The target is a bacterial HTH cro/C1-type domain-containing protein.

Target sequence: MHLKKIIQLVKDRRESLQVTQEALAELSGVGLRTLKQFESGKGNPTLSTVQHIADALGMEVTLTIKDLRTDQ

Starting nanobody (VHH), numbered sequentially along the chain: QVKLEESGGGLVQAGGSLRLSCAASERLSSNYTMAWFRQAPGAEREFVAVIRGSNGITYYADSVKGRFTISRDNAKVTVYLQMNNLKREDTAVYFCAVNLGGPAFLTAENYDYWGQGTQVTVSS

Predicted starting complex, target first:
């Protein structure tokens, strides 16, 4: 579920920058087959793979602490 | 404000070579992307080559792949375009451009700073 959202964000960013999958593979250093499998949702990408793709698109992968407070 | 200055253009016979340089007015951060574009008379600017400042990865337009090489110096102040086996179709004004935001753009509209251009003319 969260991976599907990450995939869509990356795909949307790549398309908005008018970058092909072939170009992104070269610019990120990720194999073209791996990138295609990632964008199709068929892959099991490592965090390193996602970070390389994101870096080439001007994105970063971060973690945030959940806000567990209740609004009272 | 980054200023870019291209040099190395000129007249060359088909099959010849030229080396273009693009000097930045100040040292660029590691998160830059620098590219060459070209514009023939009556045409829109066309992507030629790009280099990522962070890791040195390059990408080329299909029309120049295998003939052109983009590179940079160790100080990351100057970017070069080595153009080999030049063809009449390579005749254009060549511009360097930089994006300080990091993403590698293949379209001209996404670059923040541009040089004035240098003319390359390939004679038959």
């Amino acid at each position: 579920m969260h991976l599907k959202k990450i995939i869509q964000l990356v795909k949307d960013r790549r398309e908005s920058l008018q970058v092909t999958q072939e170009a992104l593979a070269e610019l990120s250093g990720v194999g073209l087959r791996t990138l295609k499998q990632f964008e199709s949702g068929k892959g099991n990408p490592t965090l390193s793979t996602v970070q390389h793709i994101a870096d080439a698109l001007g994105m970063e992968v971060t973690l945030t602490i959940k806000d567990l407070r209740t609004d009272q | 404000q980054v200023k870019l200055e291209e040099s190395g253009g000129g007249l060359v016979q088909a099959g010849g070579s030229l080396r273009l340089s693009c000097a930045a007015s100040e040292r660029l951060s590691s998160n830059y992307t620098m590219a060459w574009f070209r514009q023939a008379p009556g045409a829109e600017r066309e992507f030629v080559a790009v280099i990522r400042g962070s890791n040195g990865i390059t990408y080329y337009a299909d029309s120049v792949k295998g003939r052109f090489t983009i590179s940079r110096d160790n100080a990351k102040v100057t970017v070069y375009l080595q153009m080999n086996n030049l063809k009449r179709e390579d005749t254009a004004v060549y511009f360097c451009a930089v994006n300080l935001g990091g993403p590698a753009f293949l379209t001209a509209e996404n670059y923040d700073y541009w040089g004035q251009g240098t003319q390359v003319t390939v004679s038959s």

All structures and binding outcomes are computational estimates, and none has been measured.

## Variant 1: I57N

The mutation I57N lies in CDR2 of the starting nanobody, which has no reliable modelled placement on the target, so Ile57 has no assignable contacts. The change is predicted to boost binding greatly, and this variant becomes the template, the best design so far. Asn57 rests against target Leu27 and hydrogen-bonds to the backbone of Glu26 and Leu27. Unlike isoleucine, asparagine does not branch next to the main chain, which may ease its fit here.

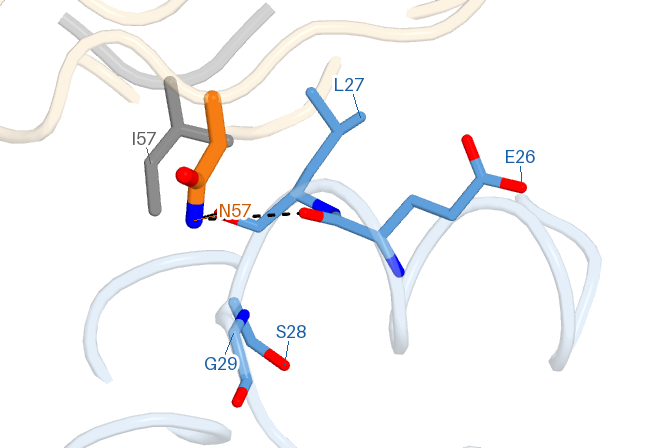
I57N beside target Glu26, Leu27, Ser28 and Gly29, with the old side chain gray, the new one orange and target residues blue. Throughout, dashed lines are the polar contacts of just the one model drawn; the description keeps to bonds found in a majority of the models.

## Variant 2: R52W+A104F

In CDR2, Arg52 forms a salt bridge with target Asp55, hydrogen-bonds to the backbone of Leu27 and Asp55, and leans on Leu27 and Ala56. In CDR3, Ala104 touches the same Leu27 and Ala56, sharing a main-chain hydrogen bond with the latter. With R52W+A104F, computed binding goes down. Trp52 stays against the target and Phe104 reaches its Val19 and Leu24, but the salt bridge and these hydrogen bonds disappear. Added hydrophobic contact apparently cannot replace them.

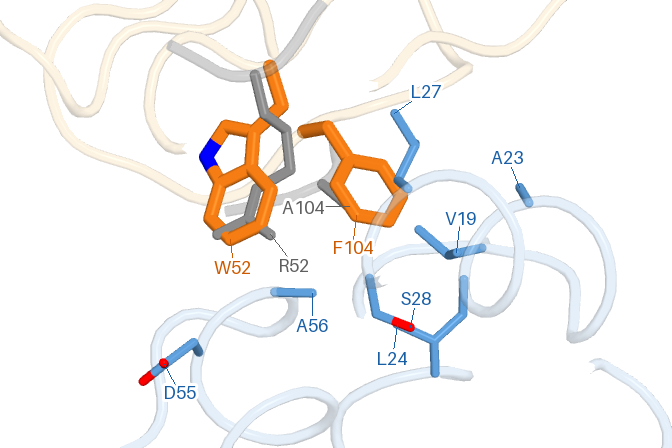
R52W+A104F with target Val19, Leu24, Leu27, Asp55 and Ala56.

## Variant 3: R52Q+L106V

R52Q+L106V replaces the arginine paired with target Asp55 and the CDR3 leucine lying on target Val19. The variant ranks far worse. Gln52 only hydrogen-bonds to the target's Ala56 backbone, Val106 grazes Gln18, and binder Ala104 loses its hold. New contacts from binder Lys65 and Phe105 suggest a shifted pose, perhaps because neutral glutamine cannot sustain the salt bridge.

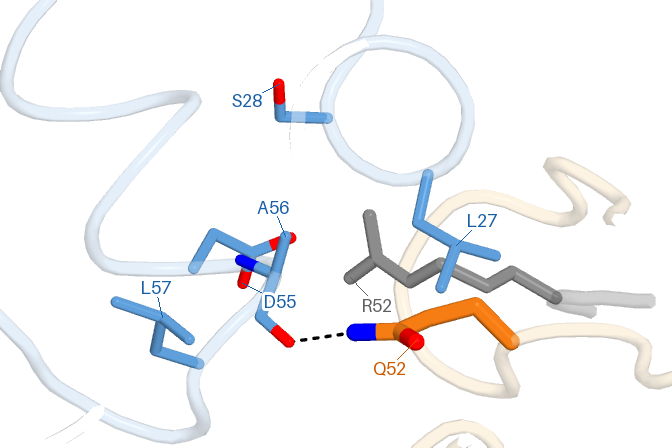
R52Q near target Leu27, Asp55 and Ala56.

## Variant 4: A104L

A104L enlarges the alanine that sits against target Leu27 and Ala56. It underperforms the template in silico. Leu104 preserves those contacts and the main-chain hydrogen bond, but binder Pro103, Leu106 and Thr107 come away from target Leu57, Val19 and Gln18, respectively. The extra bulk probably displaces the surrounding loop.

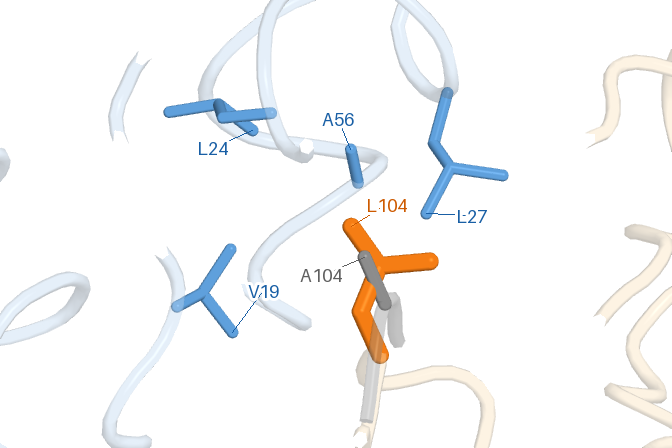
A104L among target Val19, Leu24, Leu27 and Ala56.

## Variant 5: R52V+N57E

R52V+N57E exchanges CDR2 residues that both hydrogen-bond to the backbone of target Leu27, the arginine also pairing with Asp55. Computed binding falls sharply, and no credible placement remains. Valine cannot reproduce arginine's polar interactions, and glutamate may be repelled by target Glu26; either could be responsible.

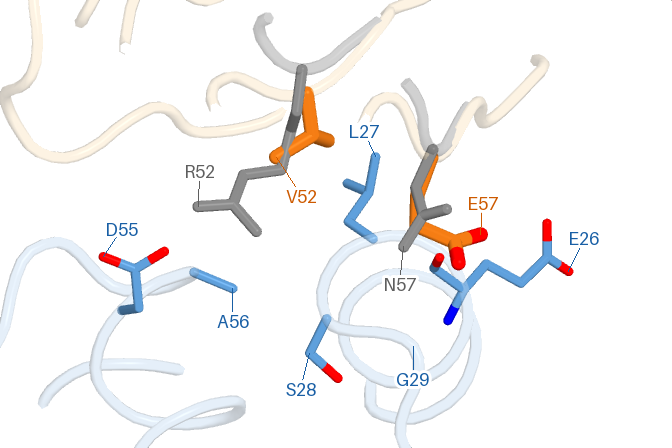
R52V+N57E, laid onto the template's pose, near target Glu26, Leu27 and Asp55.

## Variant 6: N55L+N57T

Binder Asn55, also in CDR2, joins Asn57 in hydrogen-bonding to the target's Leu27 backbone. N55L+N57T is predicted to diminish binding severely, leaving the complex without a dependable pose. Leucine's side chain cannot hydrogen-bond, while threonine restores the branching near the main chain that Ile57 has. Their effects cannot be separated here.

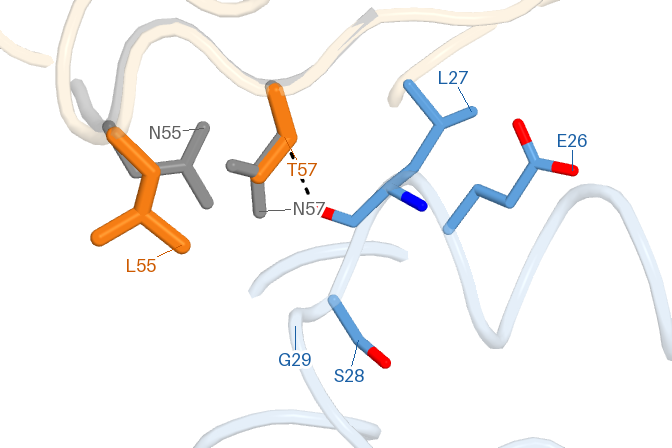
N55L+N57T beside target Glu26, Leu27 and Ser28.

## Variant 7: L106V

L106V alone shortens the side chain that covers target Val19. This variant ranks worse. Val106 finds no stable partner, and although binder Pro103 gains target Leu17, Ala104 and Thr107 lose their packing with Ala56 and Gln18. Valine seems too short to reach Val19, and in this template the neighbouring contacts may depend on that reach.

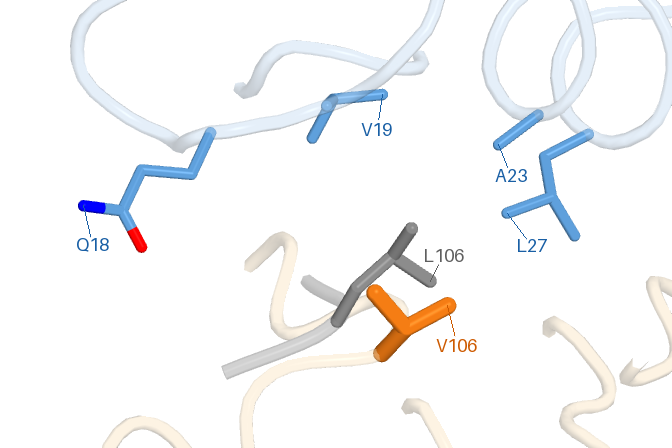
L106V near target Gln18, Val19 and Ala23.

## Variant 8: N55I+N110T

N55I+N110T alters the asparagine bonded to the target's Leu27 backbone and a CDR3 asparagine that brushes target Leu17. Computed binding declines. Ile55 only skims Leu27, Thr110 makes no lasting contact, and binder Ala104 and Leu106 loosen from target Ala56 and Val19. The missing hydrogen bond may contribute, although neither mutation is isolated.

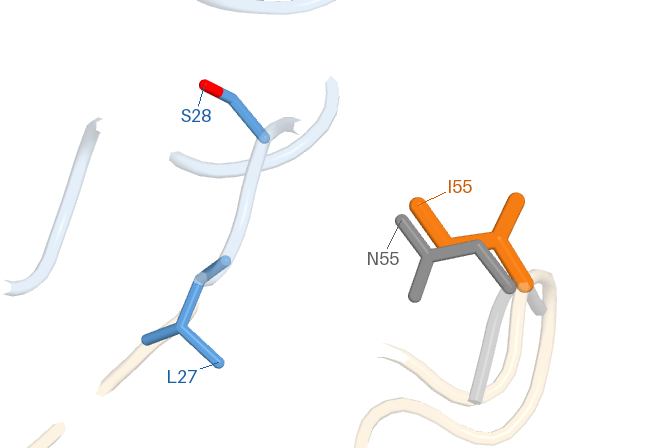
N55I next to target Leu27 and Ser28.

## Variant 9: N55D

N55D keeps the shape of the side chain bonded to the target's Leu27 backbone but makes it acidic. The mutation is predicted to diminish binding. Asp55 of the binder hardly meets Leu27, Asn57 loses its bond to target Glu26, and CDR3 again slips from Ala56 and Val19. Aspartate cannot donate a hydrogen bond to a backbone carbonyl, and its charge probably suits this acidic surface poorly.

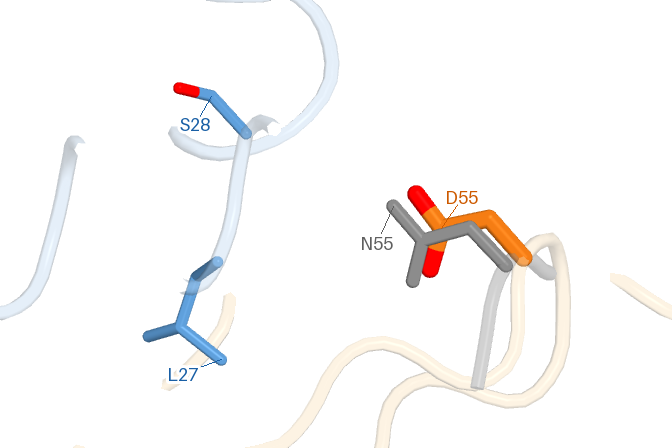
N55D next to target Leu27 and Ser28.

## Variant 10: S54N+Y59R

Both mutations in S54N+Y59R fall in CDR2, where Ser54 lightly touches target Asp55 and Tyr59 lies across Ala23, Glu26 and Leu27. The pair underperforms by a wide margin in silico. Asn54 gains a hydrogen bond to target Asp55 and Arg59 a salt bridge with Glu26, yet CDR3 loses packing with Gln18, Val19 and Ala56. The new polar pairs may form at the expense of the overall fit.

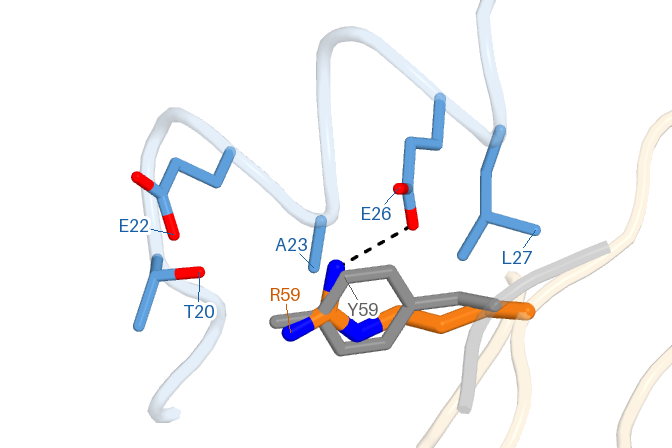
Y59R over target Ala23, Glu26 and Leu27.

## Variant 11: N57L+P103Y

N57L+P103Y replaces the asparagine bonded to the backbone of target Glu26 and Leu27, and the CDR3 proline resting on target Leu57 and Gly58. Computed binding goes up, and both mutations enter the template. Binder Leu57 lies against target Leu27 and Ser28, while Tyr103 keeps proline's partners. The hydrogen bonds of Asn57 and Asn55 are gone, so they are dispensable in this setting. Leucine's asparagine-like shape or tyrosine's broader surface may compensate, but neither can be credited alone.

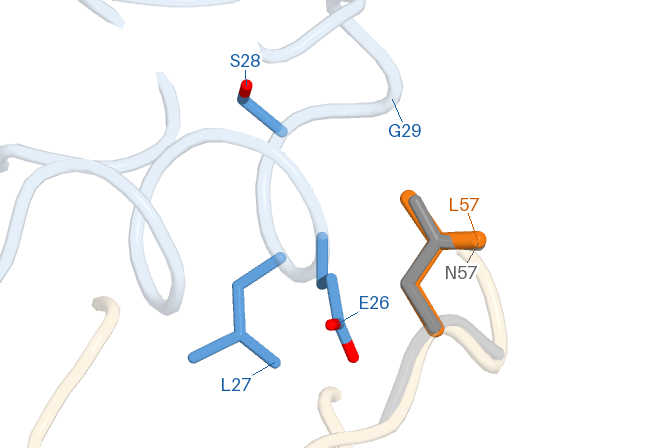
N57L beside target Glu26, Leu27 and Ser28.

## Variant 12: N55Y+A104G

In the new template, binder Asn55 only grazes target Leu27, while Ala104 still contacts Leu27 and bonds to the Ala56 backbone. N55Y+A104G ranks much worse and yields no trustworthy pose. Glycine removes a packing methyl group and makes the loop more flexible, and tyrosine may crowd CDR2; both are plausible causes.

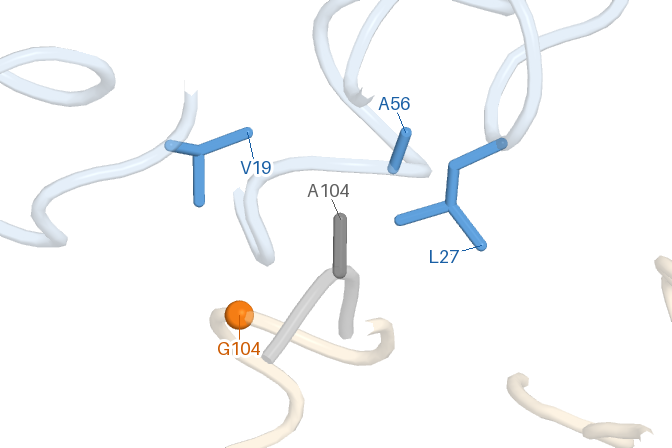
A104G near target Val19, Leu27 and Ala56.

## Variant 13: N110H+Y111V

N110H+Y111V changes adjacent CDR3 residues: Asn110 has marginal contact with target Leu17, and Tyr111 has no consistent partner. The variant outperforms the template in silico and replaces it. His110 and Tyr103 now both lie against Leu17, and binder Arg52 and Asn55 regain hydrogen bonds to the backbone of target Asp55 and Leu27, though Ala104 packs less against Ala56. Better coverage of Leu17 is a likely reason, but Val111, still without a partner, could act indirectly.

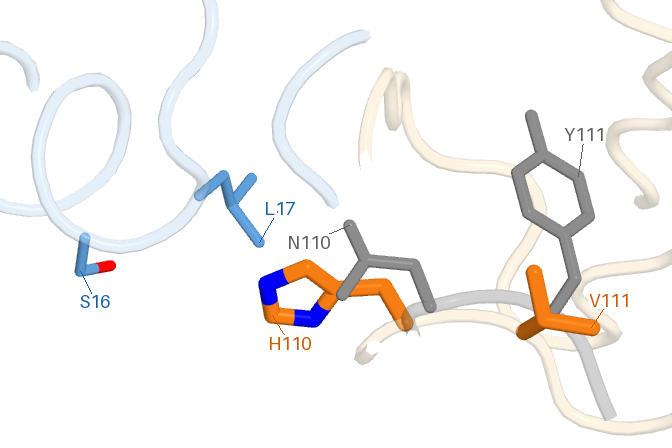
N110H+Y111V near target Ser16 and Leu17.

## Variant 14: A104F+F105L

Ala104 now touches target Leu27 and bonds to the Ala56 main chain, while its neighbour Phe105 just reaches target Val19. With A104F+F105L, computed binding drops steeply and the placement becomes uncertain. As with A104L, bulk at position 104 may prevent the loop from settling, although F105L could also contribute.

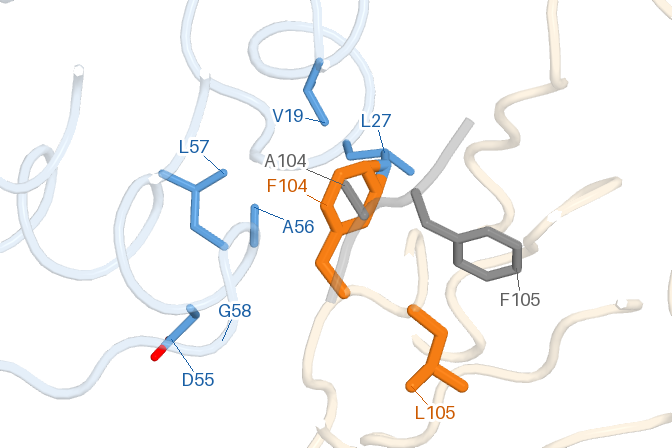
A104F+F105L near target Val19, Leu27 and Ala56.

## Variant 15: Y59R+H110S

Y59R+H110S replaces the ring spanning target Glu22, Ala23, Glu26 and Leu27 and the ring on target Leu17. It is predicted to diminish binding markedly. Arg59 again pairs with Glu26, but Ser110 has no steady contact, binder Lys65 loses its salt bridge with Glu22, and binder Glu109 loses its hydrogen bond to Gln18. Broad ring surfaces appear to serve these sites better, though the blame cannot be divided.

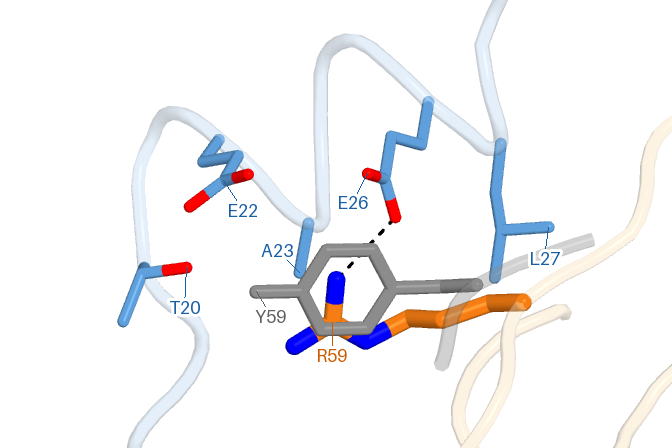
Y59R over target Glu22, Ala23, Glu26 and Leu27.

## Variant 16: L106V

L106V is now applied to a template in which Leu106 touches both Val19 and Ala23 of the target. Computed binding is essentially unchanged, and the template is retained. Val106 only brushes Gln18 and Val19, but no other contacts are lost. The mutations acquired since variant 7 may steady CDR3 enough to tolerate the shorter side chain.

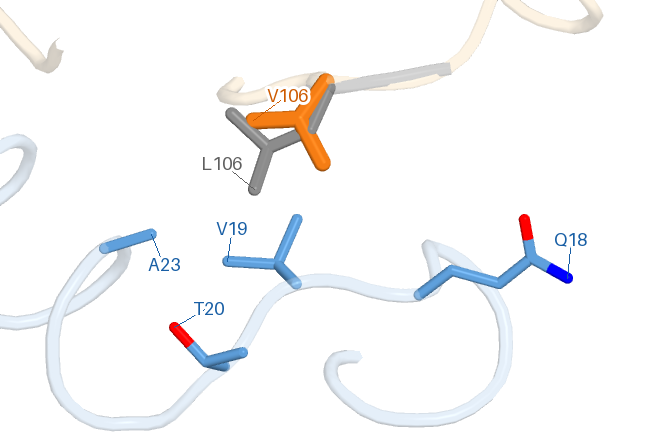
L106V near target Gln18, Val19 and Ala23.

## What the target favors

The best design is variant 13, which carries I57L+P103Y+N110H+Y111V relative to the start. It ranks far better than the starting nanobody and has a confidently predicted interface.

Final sequence: QVKLEESGGGLVQAGGSLRLSCAASERLSSNYTMAWFRQAPGAEREFVAVIRGSNGLTYYADSVKGRFTISRDNAKVTVYLQMNNLKREDTAVYFCAVNLGGYAFLTAEHVDYWGQGTQVTVSS

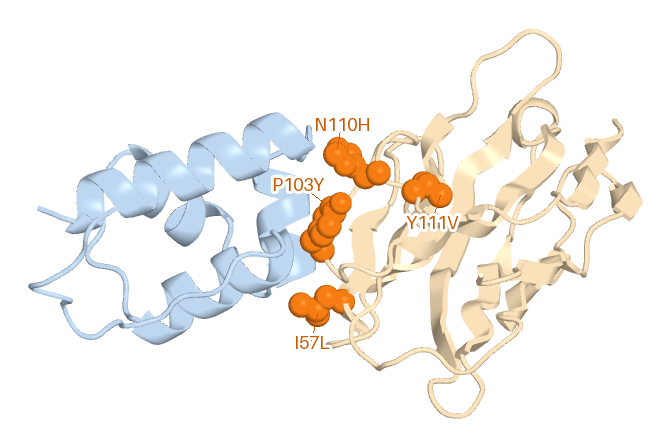
The whole final complex, with the target pale blue, the binder pale orange and side chains that differ from the start as orange spheres.

The predictions favor a binder that surrounds target Leu27, here with Val50, Arg52, Leu57, Tyr59 and Ala104. Position 52 is best served by arginine, which combines packing, backbone hydrogen bonds and a salt bridge with target Asp55. Position 55 prefers a small neutral donor such as asparagine. Position 57 accepts asparagine or leucine, both unbranched next to the main chain. Tyrosine suits position 59, lying along the helix from target Glu22 to Leu27, with framework Lys65 pairing with Glu22.

In CDR3, the predictions favor alanine at 104, where the main chain bonds to target Ala56, and rings at 103 and 110 covering target Leu17, with Tyr103 also reaching target Leu57 and Gly58. Binder Thr107 and Glu109 engage target Gln18. Leucine at 106 covers target Val19, although the final template tolerates valine.

The clearest things to avoid are bulk at 104 and an acidic residue at 55. Replacing Arg52, or putting arginine at 59, also fares poorly in silico each time, though always alongside another mutation. A new contact appears to be of little value when it pulls CDR3 away from the target.